A leucine in a short helix of the Veg protein, from Bacillota, lay at the heart of the site studied here, within reach of all three complementarity-determining regions (CDRs) of a nanobody. Every structure and outcome below came from computer prediction, and none was measured in the laboratory.

Target sequence: MAGKEVLATIREDLEARVGQKVRLRANRGRKKILEKTGILEKTYPNIFVIRLEESRSPERRISFSYTDVLTNTVELTIEGENGIKRLGTRG

Starting nanobody: QVQLVESGGRLVQTGGSLRLSCAASGDTFSILAVGWFRQAPGKEREFVAAINIPGGITYYADSVAGRFTISRDNAKNTVALQMNSLKPEDTAIYYCAAITSKDIEELFKYWGQGTQVTVSS

Structure prediction before any mutation:
């Protein structure tokens, strides 16, 4: 199935970074941009989970699909490196 | 409705370079991602490279990483694939394909007709 390989590439990139602090930028529609930091907590076959830093509950988690990354509905970056490094980029 | 047309495929020598182009028309504002795929004779079609259009984030198959570069020109509604250090195993028909905001669950729904790349030894 076309597209499955690119989603697998994105999943593998995220799997390698589980446990790292990330910044997410997600378009929620109607000019709403969600910008948060958190920990990339776990990847599943079709979705991944980010635990938000400023959650007042251990269940303050948000999930996205790998298609969300592919379409730039969500953009993830690794914090703490010199310059901004985006997940999924090669080269 | 989106239409895609590839161009730029031709015969090149091993070690050479080639630039493919994918021109989009129709509902181009709906395009979220463009990918390049290739199919060699007797083989299944395989992913080569993809770019998301709003963010410009790129993805590559391991077999082409470091040799191929995908890029976009949103003003011209084109996506290019720069292919360097070509090998005979890169010989294939190359297709571009698109994901649109209206058909996300179908992933790459819209396809071009393909352009032949042949790398001679």
């Amino acid at each position: 199935m076309a597209g499955k390989e690119v989603l697998a590439t994105i999943r593998e990139d995220l799997e390698a970074r589980v446990g790292q602090k990330v910044r997410l930028r997600a378009n929620r529609g109607r000019k709403k941009i969600l910008e948060k930091t958190g920990i990339l907590e776990k990847t599943y076959p079709n979705i991944f989970v980010i635990r938000l830093e400023e959650s007042r509950s251990p269940e303050r988690r948000i999930s996205f699909s790998y298609t969300d990354v592919l379409t730039n509905t969500v953009e993830l970056t690794i914090e703490g490196e010199n310059g901004i490094k985006r997940l999924g980029t090669r080269g | 409705q989106v239409q895609l047309v590839e161009s730029g495929g031709r015969l090149v020598q091993t070690g050479g370079s080639l630039r493919l182009s994918c021109a989009a028309s129709g509902d181009t504002f709906s395009i979220l991602a463009v990918g390049w795929f290739r199919q060699a004779p007797g083989k299944e079609r395989e992913f080569v490279a993809a770019i998301n259009i709003p963010g410009g984030i790129t993805y590559y198959a391991d077999s082409v990483a470091g040799r191929f570069t995908i890029s976009r020109d949103n003003a011209k509604n084109t996506v290019a694939l720069q292919m360097n250090s070509l090998k005979p195993e890169d010989t294939a028909i190359y297709y571009c394909a698109a994901i649109t905001s209206k058909d996300i669950e179908e992933l790459f729904k819209y396809w071009g007709q393909g352009t032949q790349v042949t790398v001679s030894s």

Numbering ran sequentially along each chain, without an antibody scheme. The leucine was target L70, and the site also took in the loop after it, the N-terminal helix and a stretch near the C-terminus. Each variant was made from the best design so far and compared with it. All substitutions were in the binder.

## Variant 1

P54Q, Y59R and I104V together were computed to be strongly unfavorable, with no reliable complex predicted. In CDR2, P54 had rested on target N72, and Y59 on target V6, I10, L70 and G88, while I104 in CDR3 only grazed target T67. Arginine may have suited the largely nonpolar surface under Y59 poorly.

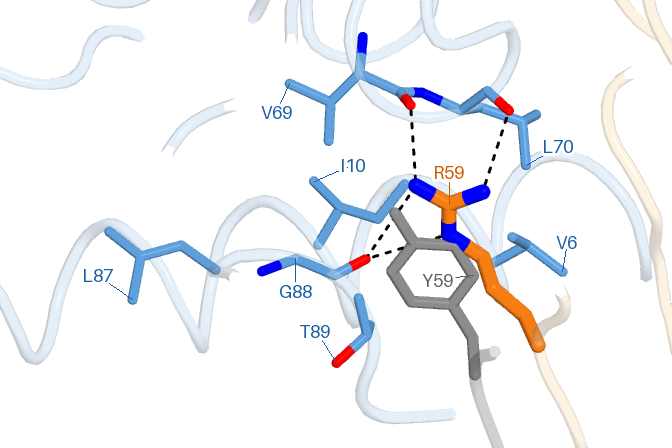
Y59R beside target V6, I10, L70 and G88, with the old side chain gray, the new one orange and target residues blue, as in all close-ups. Only one of the repeated predictions is pictured each time, with dashes for its possible hydrogen bonds; the discussion ignores those that don't recur across predictions.

## Variant 2

The pair P54K and D103N was computed to be favorable and was carried forward. K54 kept the proline's contact with target N72, although it brought a positive charge near target R25. Position 103 had no stable contact before or after, so the contacts did not explain the gain.

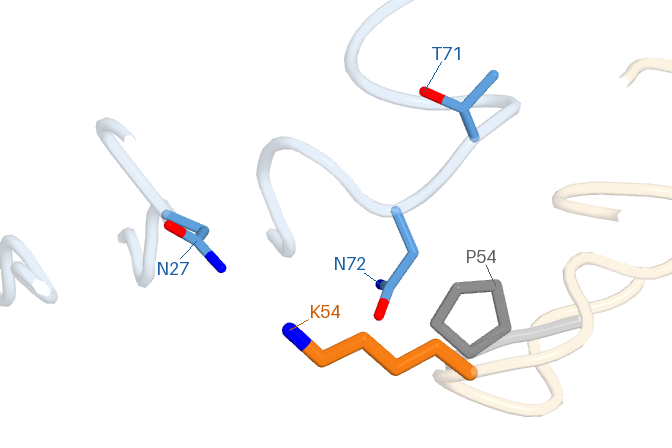
P54K beside target N27, T71 and N72.

## Variant 3

Combining L32F, N52Y and K54Y was computed to be highly unfavorable, and the binder found no dependable placement. L32 in CDR1 had touched target T71, and K54 target N72. N52 in CDR2 had hydrogen-bonded to the backbone of target V69 and L70, a close approach that a bulky tyrosine probably could not reproduce.

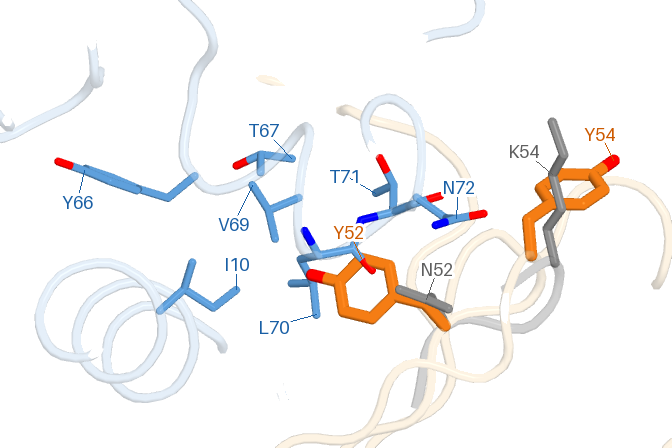
N52Y and K54Y, laid onto the earlier pose, near target V69, L70, T71 and N72.

## Variant 4

I57F with I99V was computed to be neutral and was not retained. The phenylalanine extended the contact at position 57 from target R86 to E75 and L87 as well. The shorter V99 only brushed target L70, against which isoleucine had packed, and binder Y59 lost target V6 and L70. Gains and losses may have cancelled.

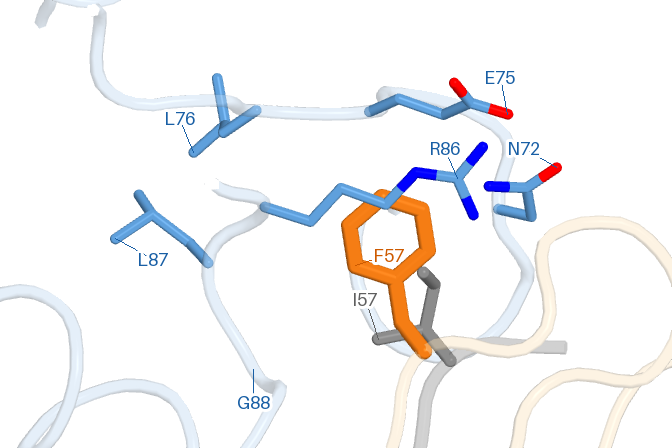
I57F beside target E75, R86 and L87.

## Variant 5

For I99N and F108Y, the computed effect was severely unfavorable, leaving no trustworthy complex. Both original CDR3 side chains had packed against target L70, and F108 also against target A2 and G3. Adding an amide and a hydroxyl plausibly placed polar groups where few hydrogen-bond partners were available.

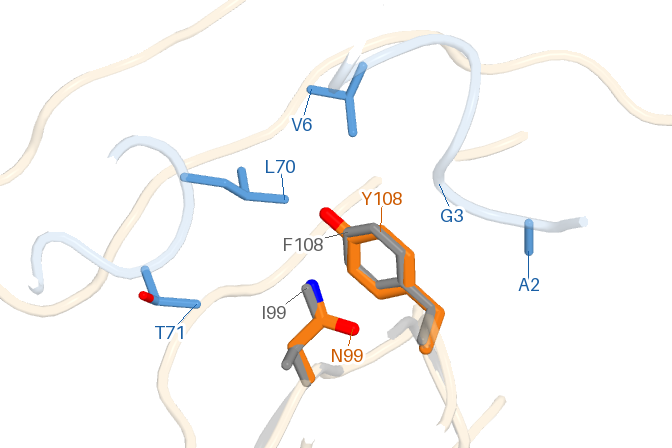
F108Y and I99N, laid onto the earlier pose, near target A2, G3, V6 and L70.

## Variant 6

T58I and Y59S were computed to be markedly unfavorable. Position 58 remained at the margin, near target G88 and T89. S59 formed a hydrogen bond to target D13 but gave up the tyrosine's packing on target V6, I10, L70 and G88, and binder N52 lost its bond to the target L70 backbone. New polar contacts apparently did not repay these losses.

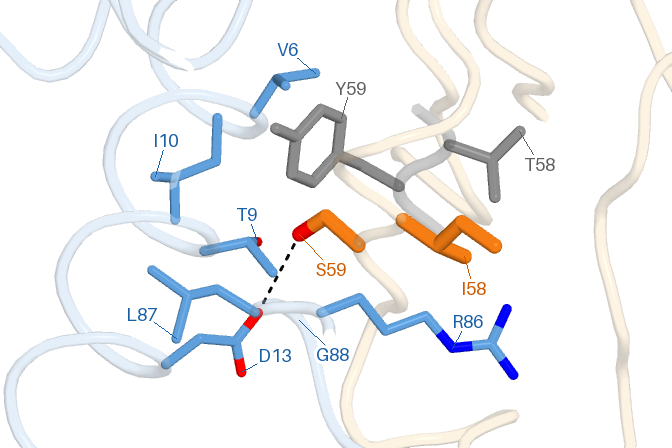
Y59S and T58I near target V6, I10, D13 and G88.

## Variant 7

The set N52H, I57N and L107K was computed to be very unfavorable, and no pose could be assigned with confidence. Histidine changed the geometry available for the target backbone bonds at position 52. The other substitutions made nonpolar side chains polar: I57 had lain on target R86, and L107 in CDR3 on target G3, L7 and T67. Any of these changes could have been responsible.

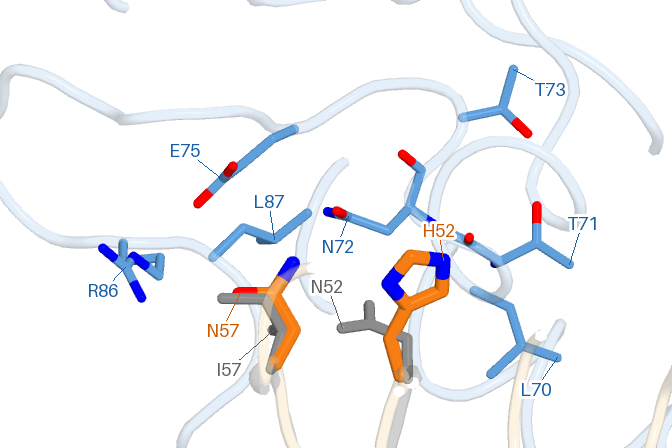
N52H and I57N, laid onto the earlier pose, near target L70, N72 and R86.

## Variant 8

Introducing T58L, Y59F and L107P was computed to be strongly unfavorable, with the binding mode left uncertain. T58 had scarcely met the target, and phenylalanine preserved the ring that had covered target V6, I10 and L70. Proline was perhaps the harshest change, since it restricts the backbone and removed the leucine that had reached target G3 and L7.

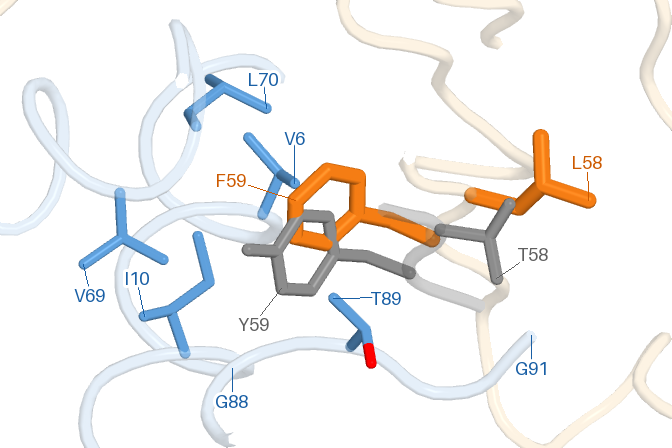
Y59F and T58L near target V6, I10, L70 and G88.

## Variant 9

Y59L paired with L107I was computed to be heavily unfavorable. Of the tyrosine's partners, L59 kept only target I10, and I107 held target L7 but lost G3 and T67. Binder N52 also ceased packing on target T71 and N72. Both new side chains were hydrophobic, which suggested that shape mattered as well as nonpolar character.

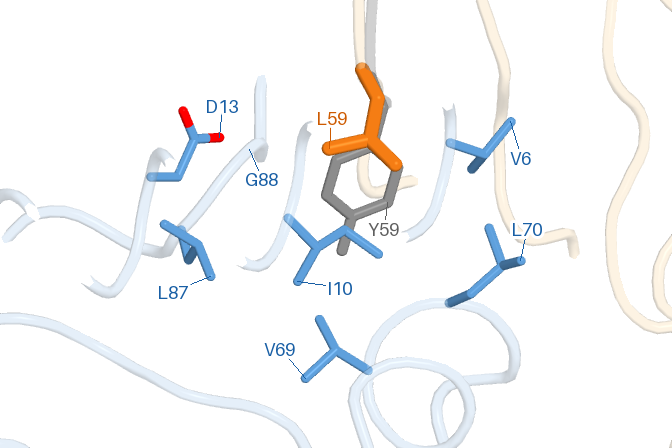
Y59L beside target V6, I10, D13 and L70.

## Variant 10

With I57A and F108G, the computed outcome was sharply unfavorable, and no convincing complex emerged. Alanine shortened the side chain that had met target R86, while glycine removed the ring that had covered target A2, G3 and L70. Trimming both ends of the interface probably left too little packing.

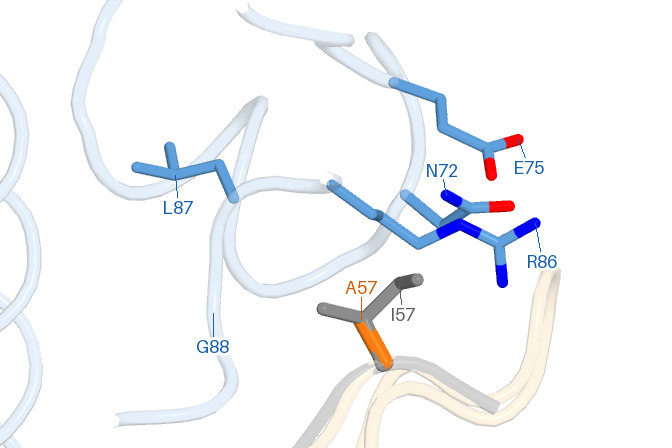
I57A, laid onto the earlier pose, near target R86, L87 and G88.

## Variant 11

Together, I57F, Y59I and I104T were computed to be favorable, and this became the best design so far. F57 left target R86 to pack on target I10, V69, L87 and G88, while I59 lay along the N-terminal helix at target T9, I10 and D13. T104 had no stable contact, where isoleucine had grazed target T67. Binder F37 and F108 gained target V6, and binder F47 gained target T9.

In variant 4, with Y59 still present, F57 had not reached target I10 or V69. The smaller residue at 59 may therefore have opened this hydrophobic patch to the neighboring ring.

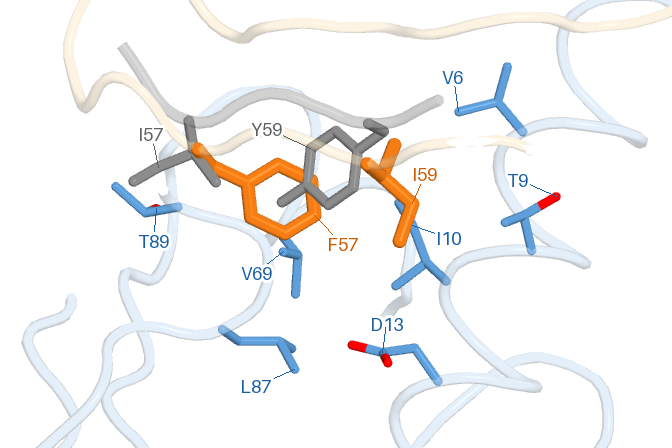
Y59I and I57F near target T9, I10, D13, V69 and L87.

## Variant 12

K54R and I59Y were computed to be unfavorable. R54 barely reached target N72, on which lysine had packed. The restored tyrosine returned to target V6, I10, L70 and G88, while binder F57 lost target I10 and regained R86. This fitted the idea that the rings competed for one patch, although K54R may also have contributed.

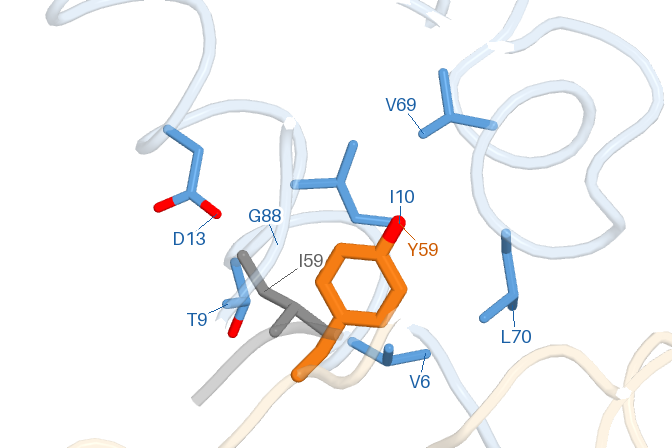
I59Y beside target V6, I10, L70 and G88.

## Variant 13

The combination of N52V, F57V and L107E was computed to be deeply unfavorable and yielded no credible pose. Valine could not supply the side-chain hydrogen bond from N52 to the target V69 backbone, and at 57 it offered less surface for target I10, V69 and L87. Glutamate put a charge where leucine had met target G3 and L7, a likely further cost.

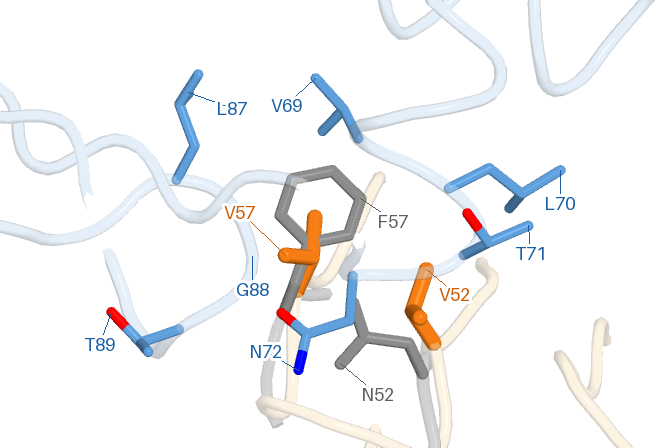
F57V and N52V, laid onto the earlier pose, near target V69, L70, N72 and L87.

## Variant 14

L32I, I59S and F108W were computed to be strongly unfavorable, and the binder moved to a different pose. I32 left target T71 for R61 and I62. S59 lay on target P45 and N46, bonding to the backbone of N46 and I47, and W108 packed on and hydrogen-bonded to target Y44. Losing I59 or enlarging residue 108 may have spoiled the original fit to the N-terminal helix.

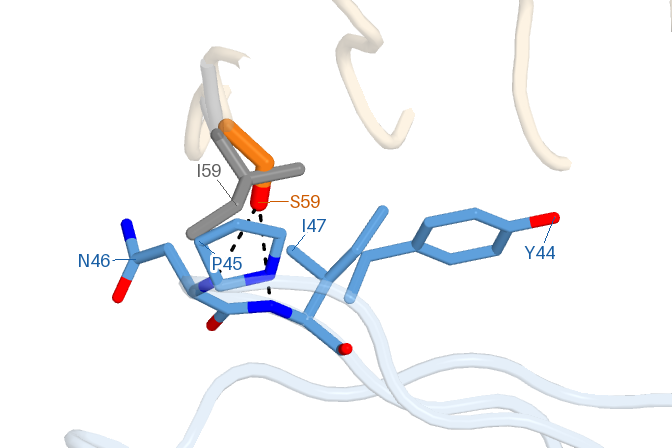
I59S, with the old binder laid onto the new pose, near target Y44, P45, N46 and I47.

## Variant 15

N52D with T58S was computed to be highly unfavorable, with no reliable docking. N52 had bonded to the backbone of target V69, and T58 to that of target G88. Serine retained a hydroxyl, whereas aspartate, though similar in shape to asparagine, cannot ordinarily donate a hydrogen bond to a carbonyl. Loss of that donor was the likelier cause.

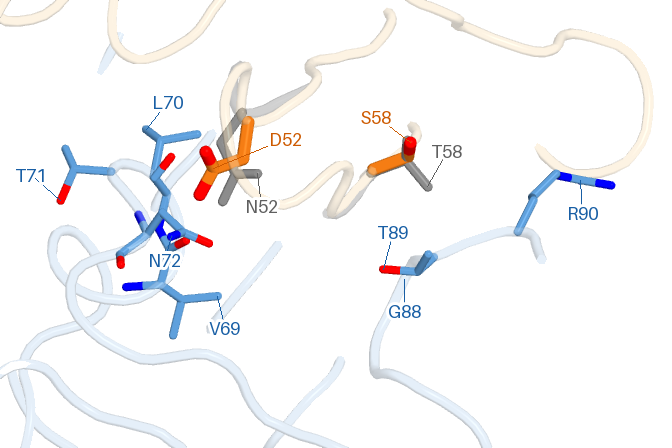
N52D and T58S, laid onto the earlier pose, near target V69, L70 and G88.

## Variant 16

The computed effect of G56Y and L107Y was very unfavorable. G56 in CDR2 had made no stable contact, and tyrosine there only skimmed target R86 and T89. Y107 kept target L7 but lost G3. Binder N52 lost its bond to target V69 and binder K54 its contact with target N72, suggesting that the added bulk disturbed CDR2.

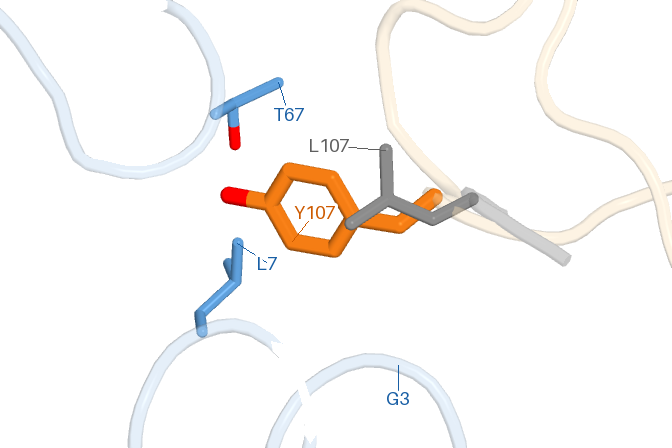
L107Y beside target G3, L7 and T67.

## Variant 17

T58W, L107S and F108I were jointly computed to be markedly unfavorable. W58 kept the bond to the target G88 backbone and packed on G88 and T89. I108 held target A2 and G3 but not V6, and S107 no longer engaged target G3 or L7. That vacancy, along with the loss of the bond from binder N52 to target V69, offered a plausible explanation.

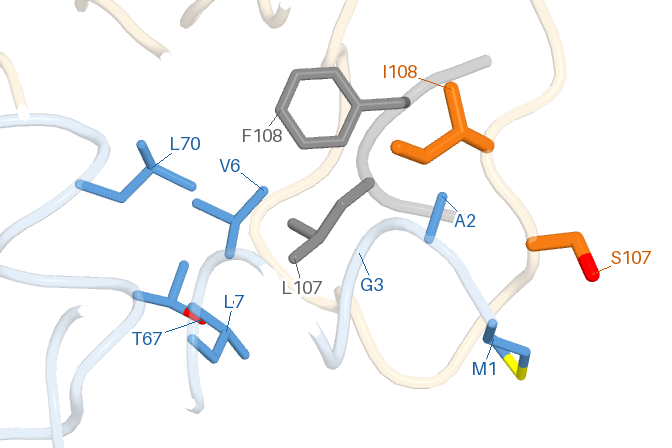
F108I and L107S near target A2, G3, V6 and L7.

## Variant 18

L32F and F108I were computed to be favorable and were adopted. F32 packed on target T71 as leucine had, and I108 kept target A2 while releasing G3 and V6. Elsewhere in CDR3, K102 gained packing on target T71 and a hydrogen bond to target T73, and T104 reached target L7. The benefit may thus have come from a resettling of the loop. Each substitution had appeared in a strongly unfavorable variant (3 and 17), showing how little a combined result says about one member.

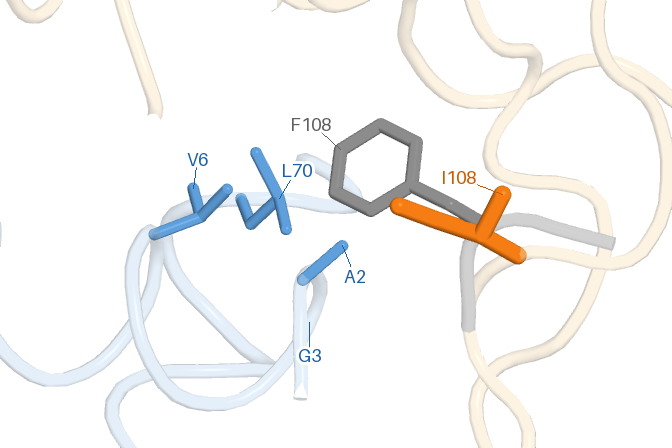
F108I beside target A2, G3, V6 and L70.

## Variant 19

Reverting with F32L and I59Y was computed to be strongly unfavorable. L32 still touched target T71. Y59 packed on target I10 and G88, while binder F57 shifted from target I10 and V69 to E75 and R86. As in variant 12, tyrosine seemed to displace the neighboring ring, though its effect was not separated from that of F32L.

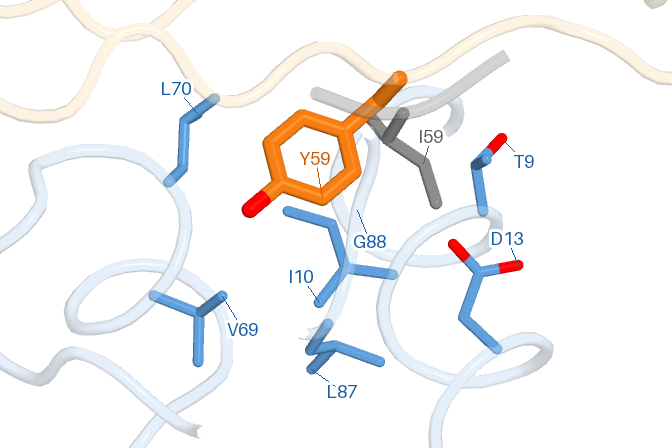
I59Y beside target I10, V69, L87 and G88.

## What the target wanted from a binder

Variant 18 was the best design overall. It carried L32F, P54K, I57F, Y59I, D103N, I104T and F108I, had a confidently predicted interface, and was computed to be far more favorable than the start.

Final nanobody: QVQLVESGGRLVQTGGSLRLSCAASGDTFSIFAVGWFRQAPGKEREFVAAINIKGGFTIYADSVAGRFTISRDNAKNTVALQMNSLKPEDTAIYYCAAITSKNTEELIKYWGQGTQVTVSS

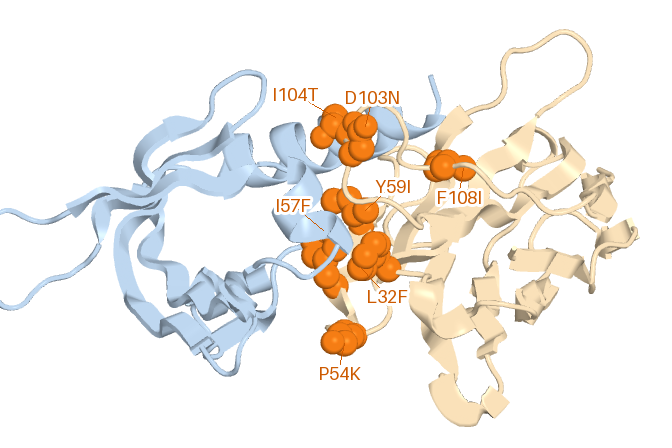
The whole final complex, with the target pale blue, the binder pale orange and side chains that differ from the start as orange spheres.

The predictions favored a mostly nonpolar interface with a few well-placed hydrogen bonds, although no substitution was tested alone. Asparagine at binder position 52 bonded to the backbone of target V69 and L70, and every variant replacing it lost a reliable pose. An aromatic ring at 57 covered target I10, V69 and L87, best accompanied by isoleucine at 59 against target T9, I10 and D13.

Along the target's N-terminal helix, the preferred binder residues were leucine at 107, isoleucine at 108 and the unchanged framework aromatics F37, F47 and W111. Binder A33 and I99 covered target L70 and F32 lay on target T71, while K54, K102 and T104 engaged target N72, T73 and T67, respectively.

The predictions argued against replacing binder N52, T58 or L107, shrinking residue 57, placing a polar side chain at 59 or 99, and using glycine, tyrosine or tryptophan at 108. Once F57 was in place, they also disfavored tyrosine at 59, which appeared to keep that ring from the target's hydrophobic patch.